# Binder notes: the Trp6 face of a Trp repressor homolog

The most distinctive residue of this site was a tryptophan, the only one in the target, sitting near the start of the chain among nonpolar neighbours. The target was the Trp operon repressor homolog from *Vibrio ishigakensis*; repressors of this family bind DNA and shut down tryptophan synthesis genes when tryptophan is plentiful. The binder was a 93-residue helical miniprotein.

Target sequence: MSEEEWTKVLQMIEKAVDEGSQQTLLSIMLTADEREALVTRAKILDMLLNQQCSQRQISQDLGVGIATVTRGNNELKNRTDDELKVLSELLKKCQ

Starting binder sequence: SDEDEKEVRNKKAIADIFMFDGDDEGSSLLRLLLFVLKLLEAGKRNPKLLEIAKKAVEKELKEMKESGKASKNQIAAAKATISFLAQKVKEAQ

Backbone model:
Amino acid sequence: MSEEEWTKVLQMIEKAVDEGSQQTLLSIMLTADEREALVTRAKILDMLLNQQCSQRQISQDLGVGIATVTRGNNELKNRTDDELKVLSELLKKCQ
Amino acid sequence: SDEDEKEVRNKKAIADIFMFDGDDEGSSLLRLLLFVLKLLEAGKRNPKLLEIAKKAVEKELKEMKESGKASKNQIAAAKATISFLAQKVKEAQ
């Protein structure tokens, strides 16, 4: 992958932003598996941060390995209160 | 301003947090892409965010080079992103 090739990707993103078609662009650029992974990560983060579910409950409810849930929790522990507040509000808007 | 710096920092943090389970080259590139997408959206109303975003990517590129762990593709993407943002800052002036 060259700098020129990455620049073309950025120009495509810019066009999508200008036209308001970011959701359409992302749906085309991501595979179904990649989209599912992102949705699952968002659910893990929301359940940990906003619903205060236990890690075991999240693993059971979402059918994900406990190690994945633990990595999500550790990531949240590394963040400032301000960053967590922004994330919490973002996750609530997606519900 | 301090609020502008905080907004860019938070958008970068959000991209990093959503990729908590991704440590490969592809995840790193997607993280950068999502950051730029959000910054271009915000930059339409506040172009000063674009310069701050460019400096954030410059710092990340420096860390990539110092660590020696970043792939050639990650370095190329960071360099292209910096150049792209520099052009957008210039256009906004």
């Amino acid at each position: 992958m060259s700098e020129e090739e990455w620049t073309k990707v950025l120009q495509m993103i810019e066009k999508a932003v200008d036209e308001g078609s970011q959701q359409t662009l992302l749906s085309i650029m991501l595979t179904a598996d990649e989209r599912e992974a992102l949705v699952t990560r968002a659910k893990i983060l929301d359940m940990l941060l906003n619903q205060q579910c236990s890690q075991r409950q999240i693993s059971q409810d979402l059918g994900v390995g406990i190690a994945t849930v633990t990595r999500g929790n550790n990531e949240l522990k590394n963040r400032t209160d301000d960053e967590l507040k922004v994330l919490s509000e973002l996750l609530k808007k997606c519900q | 301003s301090d609020e502008d710096e905080k907004e860019v920092r938070n958008k970068k943090a959000i991209a990093d947090i959503f990729m908590f389970d991704g440590d490969d080259e592809g995840s790193s590139l997607l993280r950068l892409l999502l950051f730029v997408l959000k910054l271009l959206e915000a930059g339409k109303r506040n172009p000063k965010l674009l310069e701050i975003a460019k400096k954030a990517v410059e710092k990340e590129l420096k860390e990539m080079k110092e660590s020696g762990k970043a792939s050639k593709n990650q370095i190329a993407a960071a360099k292209a992103t910096i150049s792209f943002l520099a052009q957008k800052v210039k256009e906004a002036q």

Structures and outcomes alike were computed from modelled interfaces; nothing here was tested at the bench.

In the starting model, binder helix 2 lay along target Trp6, Leu10, Ile13 and Leu26. Helix 1 and the loop after it covered target Leu45, Arg71 and Leu87, while helix 4 ran past target Glu3, Trp6 and Glu14. Each mutant below was compared with the working design of its moment.

## Trp6 and Leu10, facing helix 2

Logged A13G and L33K. Predicted affinity for the target: much worse. Binder Ala13, on helix 1, had packed against target Glu83, and binder Leu33, on helix 2, against target Trp6 and Ile13. The mutant's model was too uncertain to read new contacts from. A charged lysine among those nonpolar side chains was the likelier problem, but the pair was never separated. The working design stayed as it was.

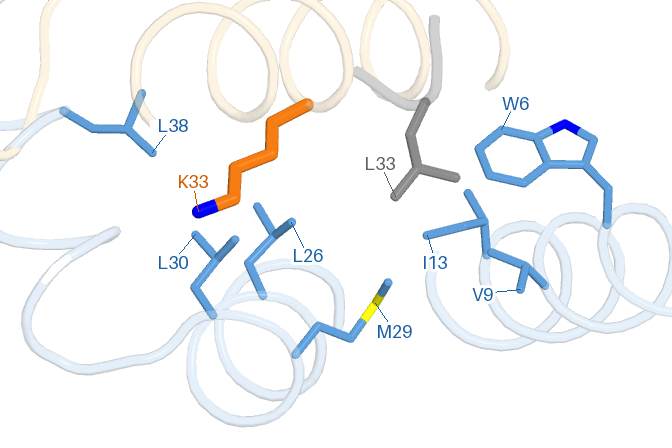
Close-up of L33K laid onto the earlier design's pose, old side chain gray and new one orange, with target Trp6, Val9, Ile13, Leu26, Met29, Leu30 and Leu38 in blue. Each close-up shows one of several predicted models, with close polar atoms joined by dashes; the text goes by what most predictions agree on, which may be fewer bonds.

Introducing F35Q gave a predicted decline in binding. Position 35, on helix 2, had no steady contact with the target as phenylalanine and none as glutamine. Elsewhere, binder Lys44 gained packing on target Val17 and binder Leu29 lost target Met1. These small changes did not explain the result, and Phe35 was kept.

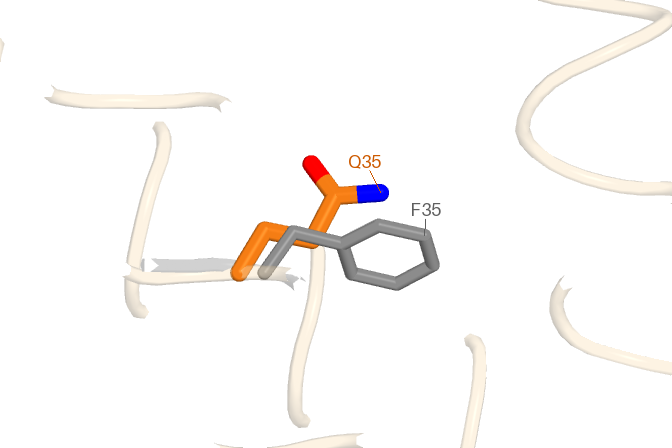
Close-up of F35Q, with no target residue close enough to be drawn.

The binder bearing K65E was predicted to stick to the target about as well as the working design. Residue 65 sat on helix 3, away from the interface, and neither the lysine nor the glutamate touched the target steadily. Reversing a charge there probably mattered little because nothing on the target was near enough to feel it. The substitution was not adopted.

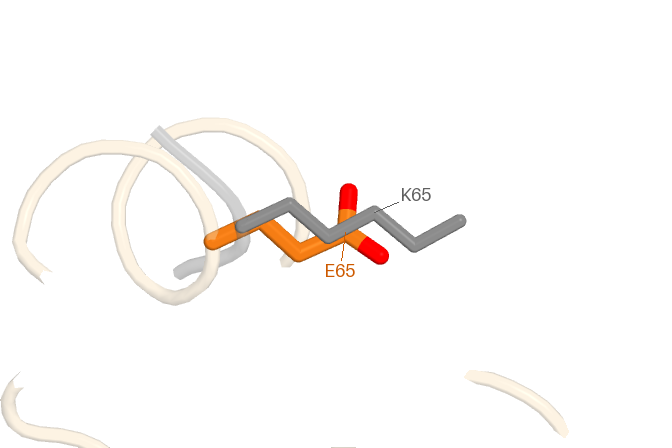
Close-up of K65E, with no target residue close enough to be drawn.

The binder with V36T was expected to bind the target more avidly than the working design. Binder Val36, on helix 2, had packed on target Leu10, and Thr36 did the same, presumably because the two side chains are close in size. Nearby, binder Lys44 gained packing on target Val17 and a salt bridge with target Asp18, while binder Leu40 lost Val17 and the backbone hydrogen bond from binder Ala77 to Trp6 disappeared. V36T was carried forward.

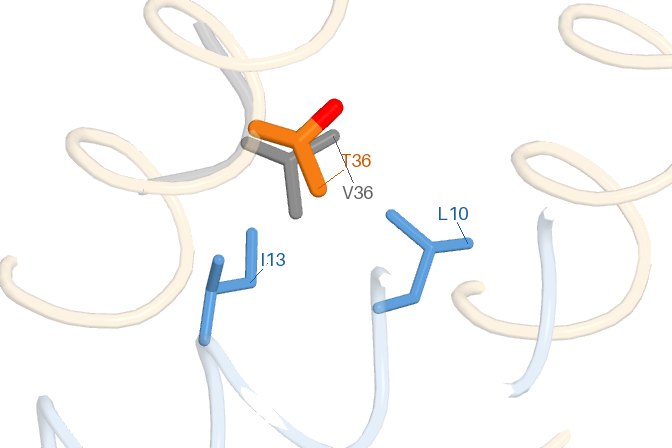
Close-up of V36T, with target Leu10 and Ile13.

## Leu45 and Arg41, facing the end of helix 1

Predicted binding affinity following F18L turned out about unchanged. Binder Phe18, at the end of helix 1, had packed on target Ala42, Leu45, Leu87, Leu90 and Leu91. The shorter Leu18 made only marginal contact with target Arg41 and Leu45. The contacts alone would have suggested a loss, so they did not account for the even result. Phe18 stayed in the working design for now.

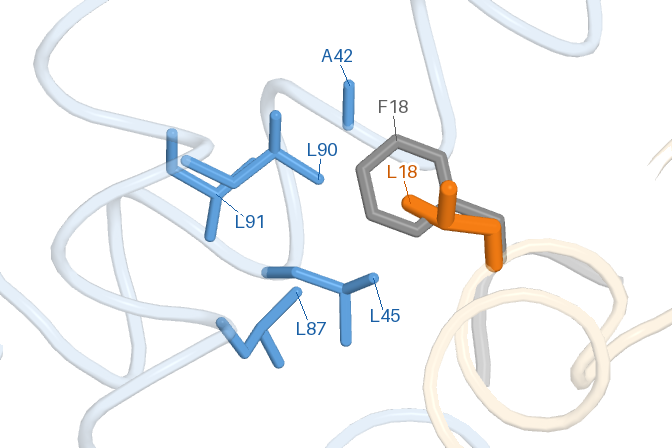
Close-up of F18L, with target Ala42, Leu45, Leu87, Leu90 and Leu91.

Logged M19F, L30I and E41Q together. Predicted affinity for the target: much worse. In the loop, binder Met19 had only grazed target Leu38 and Arg41; Phe19 packed on Arg41. On helix 2, binder Leu30 had met its target namesake, Leu30, whereas Ile30 packed on target Glu34 and Leu38. Gln41 kept target Val17 but lost Glu41's hydrogen bond to target Gln22. The whole pose moved, costing binder Asn10 its hydrogen bond to target Asp82 and leaving binder Arg31 near target Arg41, where like charges would be expected to repel. No single substitution could be blamed, and none was kept.

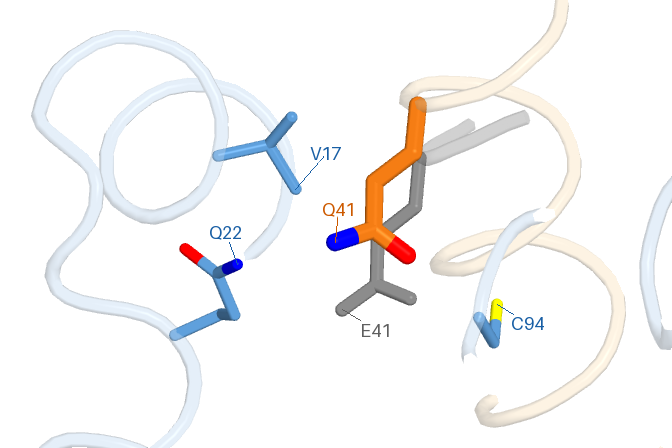
Close-up of E41Q, with the old binder laid onto the new pose and target Val17, Gln22 and Cys94 drawn.

## Leu26, Leu38 and Arg71

Introducing L37D and A77L gave a large predicted decline in binding. Binder Leu37, on helix 2, had packed on target Ile13, Gln22 and Leu26; binder Ala77, on helix 4, had packed on Trp6. No reliable pose emerged for the mutant. An aspartate's charge probably suited the largely nonpolar surroundings of position 37 poorly, though the larger residue at 77 may have contributed. Both original residues remained.

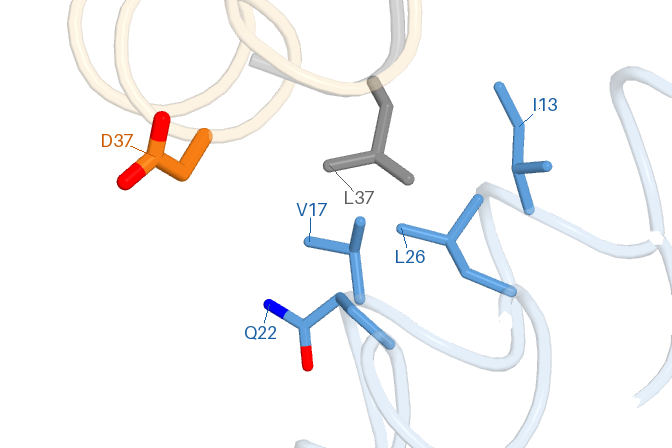
Close-up of L37D laid onto the earlier design's pose, with target Ile13, Val17, Gln22 and Leu26.

The binder bearing F18L, M19F and F35Q was predicted to stick to the target better than the working design. Leu18 again gave up most of Phe18's packing, while Phe19 now packed on target Leu38, which Met19 had only grazed. Gln35 still had no steady contact. Binder Leu33 gained target Val9, and Ala77 regained its backbone hydrogen bond to Trp6. The larger aromatic at 19 may have helped, but the trio was not taken apart. All three substitutions joined V36T in the working design.

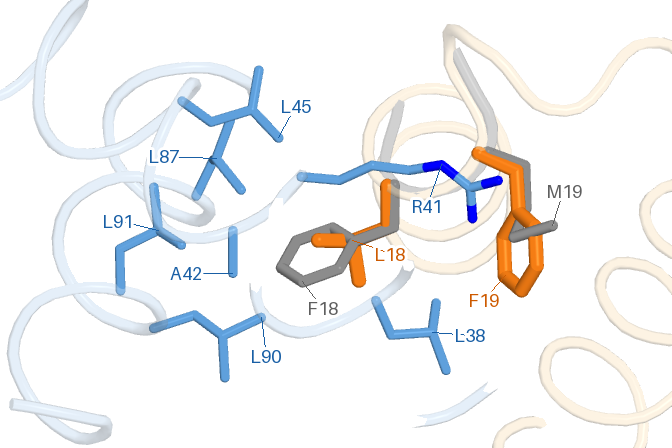
Close-up of F18L and M19F, with target Leu38, Arg41, Ala42, Leu45, Leu87, Leu90 and Leu91.

The binder with R9N, F19L and D21Y was expected to bind the target far less avidly than the working design. Binder Arg9, on helix 1, had only grazed target Glu83. In the loop, Phe19 had packed on target Leu38 and Asp21 had formed a salt bridge with target Arg71. The new pose was not dependable. Tyrosine carries no charge to replace that salt bridge, which may be part of the reason, but the three changes were inseparable. The working design was unchanged.

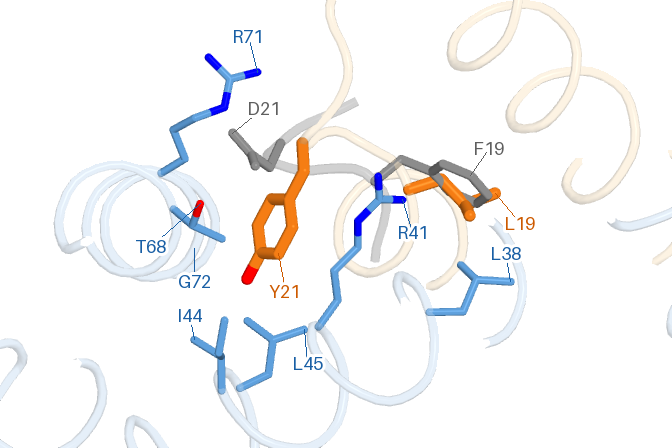
Close-up of D21Y and F19L, with target Leu38, Arg41, Ile44, Leu45, Thr68, Arg71 and Gly72.

## Glu14, Leu30 and the chain start

Predicted binding affinity following L40Y, N73Y and A77I turned out much lower. Binder Leu40, on helix 2, had packed on target Glu14. On helix 4, the side chain of binder Asn73 had hydrogen-bonded to the backbone of target Met1, and Ala77 had packed closely on Trp6. The model gave no trustworthy replacement contacts. Three bulkier side chains at once may have been too much to fit, although which one mattered most was unknown. None was adopted.

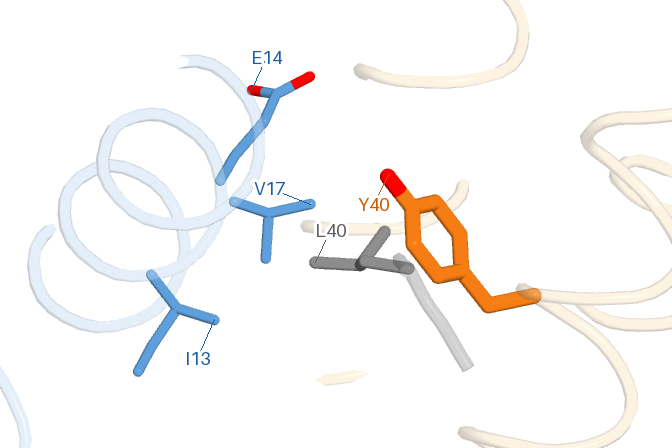
Close-up of L40Y laid onto the earlier design's pose, with target Ile13, Glu14 and Val17.

Logged K11I and L30I. Predicted affinity for the target: improved. Residue 11, on helix 1, had no steady target contact before or after. On helix 2, binder Ile30 kept the packing on target Leu30 and added target Glu34. Against that, binder Leu32 lost Trp6, Leu33 lost Val9, and Ala77's backbone hydrogen bond to Trp6 went again. The mixed contacts did not settle where the gain came from. Both substitutions entered the working design.

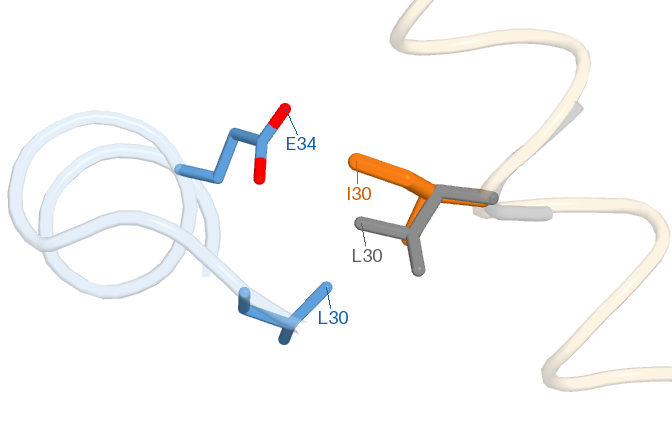
Close-up of L30I, with target Leu30 and Glu34.

Introducing G22W and A76E gave a large predicted decline in binding. Binder Gly22, in the loop, had barely reached target Arg41; Trp22 packed broadly on target Arg41, Ile44, Leu45, Thr68 and Gly72. On helix 4, Glu76 came near target Glu3, where two negative charges would be expected to repel. Around it, binder Lys79 lost its packing on Glu3 and Thr81 its hydrogen bond to Trp6. The added contact at 22 did not rescue the pair, and both were dropped.

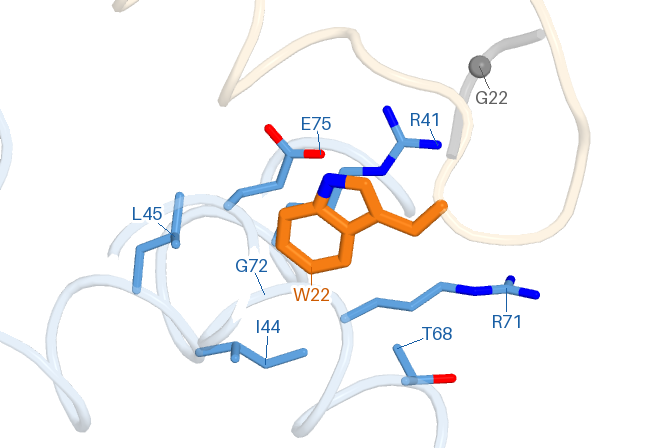
Close-up of G22W, with the old binder laid onto the new pose and target Arg41, Ile44, Leu45, Thr68, Arg71, Gly72 and Glu75 drawn.

## Leu87, Glu3 and Gln22

The binder bearing I14R and K79P was predicted to stick to the target far worse than the working design. Binder Ile14, on helix 1, had packed on target Val86 and Leu87; Arg14 packed on Val86 and Leu90. On helix 4, Lys79 had lain against target Glu3, which Pro79 only grazed. Proline is a poor fit inside a helix, so it may have disturbed helix 4, but the arginine could not be excluded. Ile14 and Lys79 stayed.

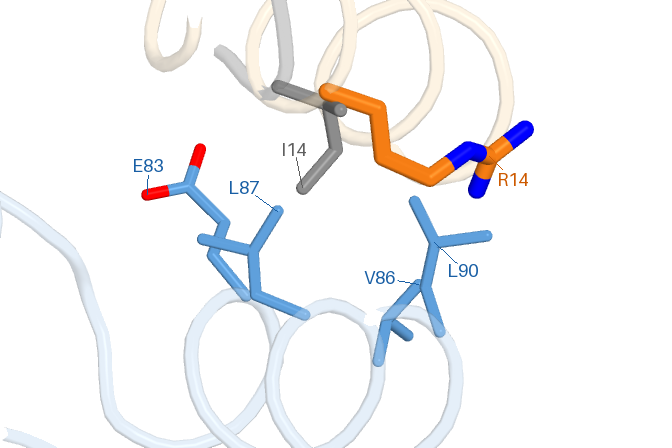
Close-up of I14R, with target Glu83, Val86, Leu87 and Leu90.

The binder with I17F and L29E was expected to bind the target less avidly than the working design. Phe17, on helix 1, lost target Leu45 but spread over Glu75, Leu76, Arg79, Glu83, Leu84 and Leu87. Glu29, on helix 2, still packed on Trp6, as Leu29 had. Binder Leu37 lost target Leu26, and Thr81 lost its hydrogen bond to Trp6. A charged side chain against Trp6 was a plausible cost, though not an isolated one. Neither substitution was retained.

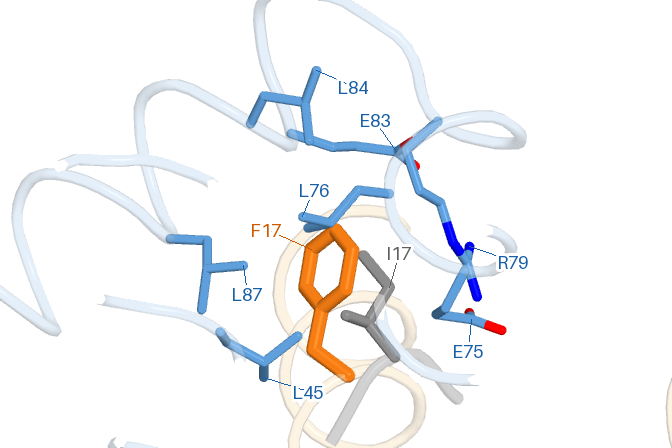
Close-up of I17F, with target Leu45, Glu75, Leu76, Arg79, Glu83, Leu84 and Leu87.

Predicted binding affinity following E41I, K79D and K88F turned out much lower. Ile41, on helix 2, kept target Val17 but could not replace Glu41's hydrogen bond to Gln22. On helix 4, Asp79 put a negative charge beside target Glu3, and Phe88 still packed on target Glu14 but lost Lys88's salt bridge with it. Removing two positive charges facing acidic residues probably hurt, though the shares were unknown. All three positions kept their earlier residues.

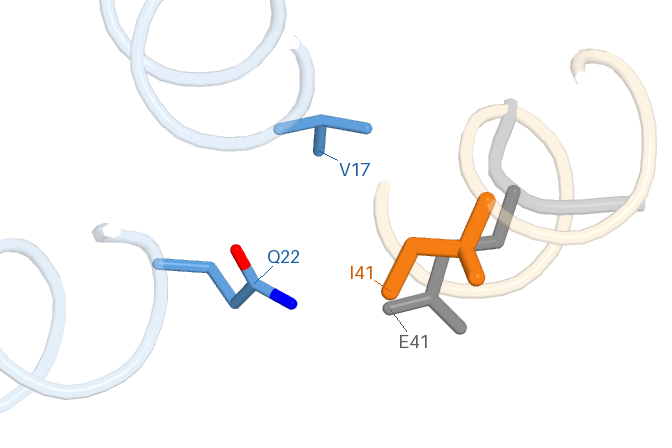
Close-up of E41I, with target Val17 and Gln22.

## Arg41 and Arg71, facing the loop

Logged G22A. Predicted affinity for the target: maintained. Ala22, in the loop, grazed target Arg41 much as Gly22 had, so the added methyl group probably changed little. Binder Phe19 and Asp21 gained packing on Arg41, while Leu33 lost target Met29. Gly22 stayed in the working design.

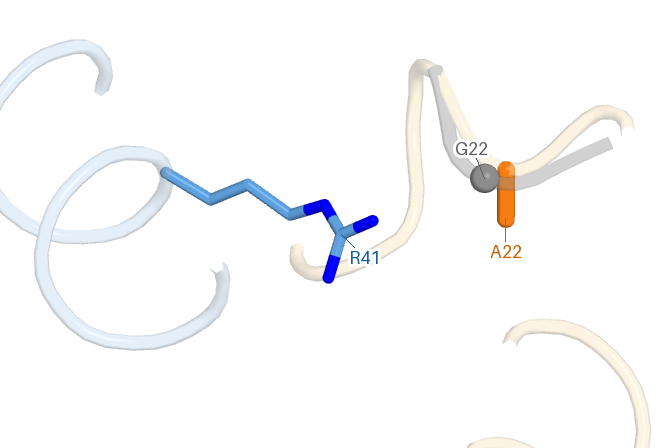
Close-up of G22A, with target Arg41.

Introducing G22A with L39I gave no clear predicted shift in binding. Ala22 again only grazed Arg41, and residue 39, on helix 2, had no steady target contact as leucine or isoleucine. Binder Leu33 exchanged target Met29 for Val9, and Lys44 gained packing on Val17 while losing its hydrogen bond to the backbone of Asp18. These looked like small trades, and neither substitution was adopted.

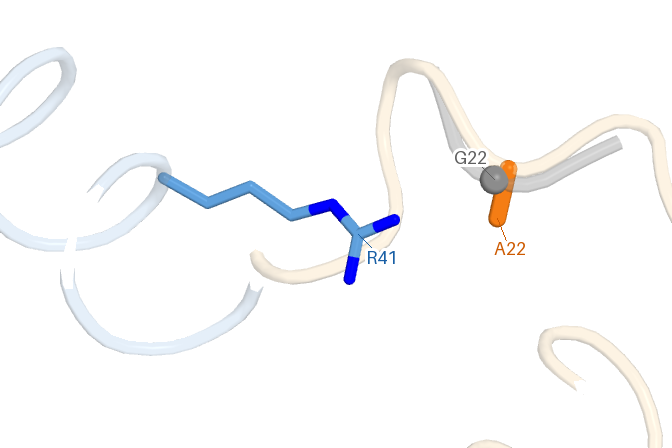
Close-up of G22A from the mutant that also carried L39I, with target Arg41.

The binder bearing F20E was predicted to stick to the target far worse than the working design. Binder Phe20, in the loop, had packed on target Arg41, Ile44, Leu45, Thr68, Arg71, Gly72 and Glu75. Glu20 kept only the packing on Arg41, while forming salt bridges with Arg41 and Arg71. Those attractions apparently did not repay the lost nonpolar contact. As the only substitution, F20E could be held responsible, and Phe20 was kept.

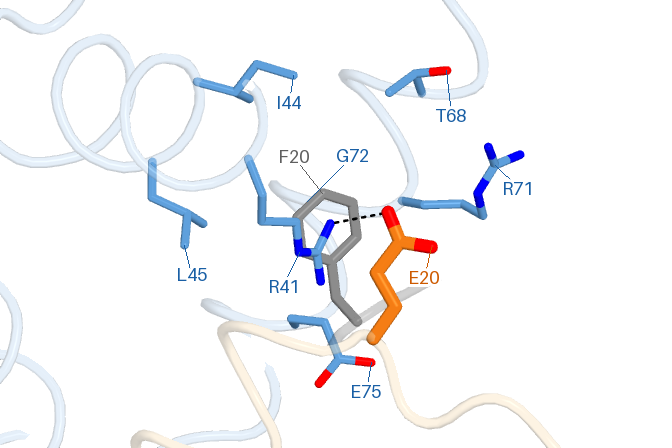
Close-up of F20E, with target Arg41, Ile44, Leu45, Thr68, Arg71, Gly72 and Glu75.

The binder with D23T and L40E was expected to bind the target far less avidly than the working design. Binder Asp23, in the loop, had formed a salt bridge with target Arg71, which an uncharged threonine could not make. Leu40, on helix 2, had packed on target Glu14, a poor neighbour for another glutamate. The pose was too uncertain to show what replaced them, and the two effects were not separated. Both original residues remained.

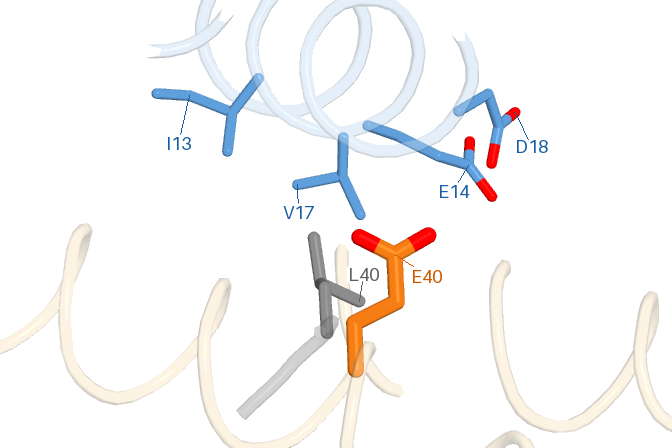
Close-up of L40E laid onto the earlier design's pose, with target Ile13, Glu14, Val17 and Asp18.

## The whole interface

The best design overall was therefore the one that first carried K11I and L30I, on top of V36T, F18L, M19F and F35Q. It was predicted to bind far better than the starting binder.

Final binder sequence: SDEDEKEVRNIKAIADILFFDGDDEGSSLIRLLLQTLKLLEAGKRNPKLLEIAKKAVEKELKEMKESGKASKNQIAAAKATISFLAQKVKEAQ

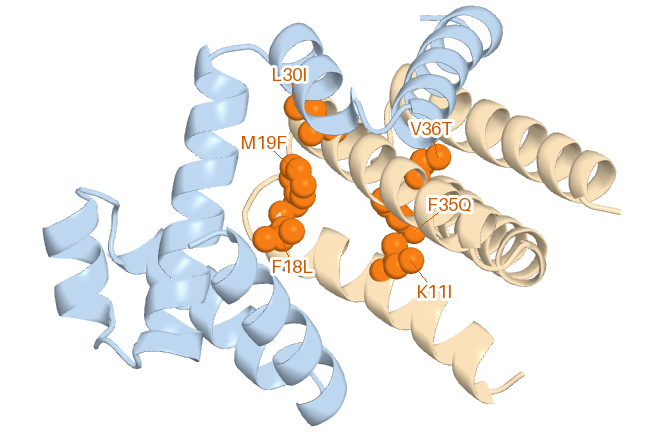
The whole final complex, target pale blue and binder pale orange, with the side chains that differ from the start shown as orange spheres.

## What this target wants from a binder

The predictions favored a nonpolar helix 2 against Trp6, Ile13 and Leu26, with leucines at 29, 33 and 37; every mutant that put a charge at one of these positions fell back, though always with a partner change. Threonine at 36 was the clearest small gain, since it was tested alone. Isoleucine at 30 belonged to one losing and one winning combination, so its value depended on context or company.

In the loop, the firmest lesson was Phe20: a broad aromatic side chain was favored over a charged one, even with two target arginines nearby. Phenylalanine at 19 was a reasonable choice beside Leu38, though never tested by itself. Aspartates at 21 and 23 suited Arg71, and position 22 tolerated glycine or alanine.

Along helix 4, the predictions favored lysines at 79 and 88, facing Glu3 and Glu14, and a small alanine at 77 against Trp6. Added negative charge near Glu3 or Glu14, proline at 79 and bulk at 77 were best avoided, with the caution that all were judged in combinations. Positions without steady contact, such as 65 and 39, appeared freer to vary, but F35Q, which lowered predicted binding alone and later joined a winning trio, showed that distance from the target did not guarantee a neutral result.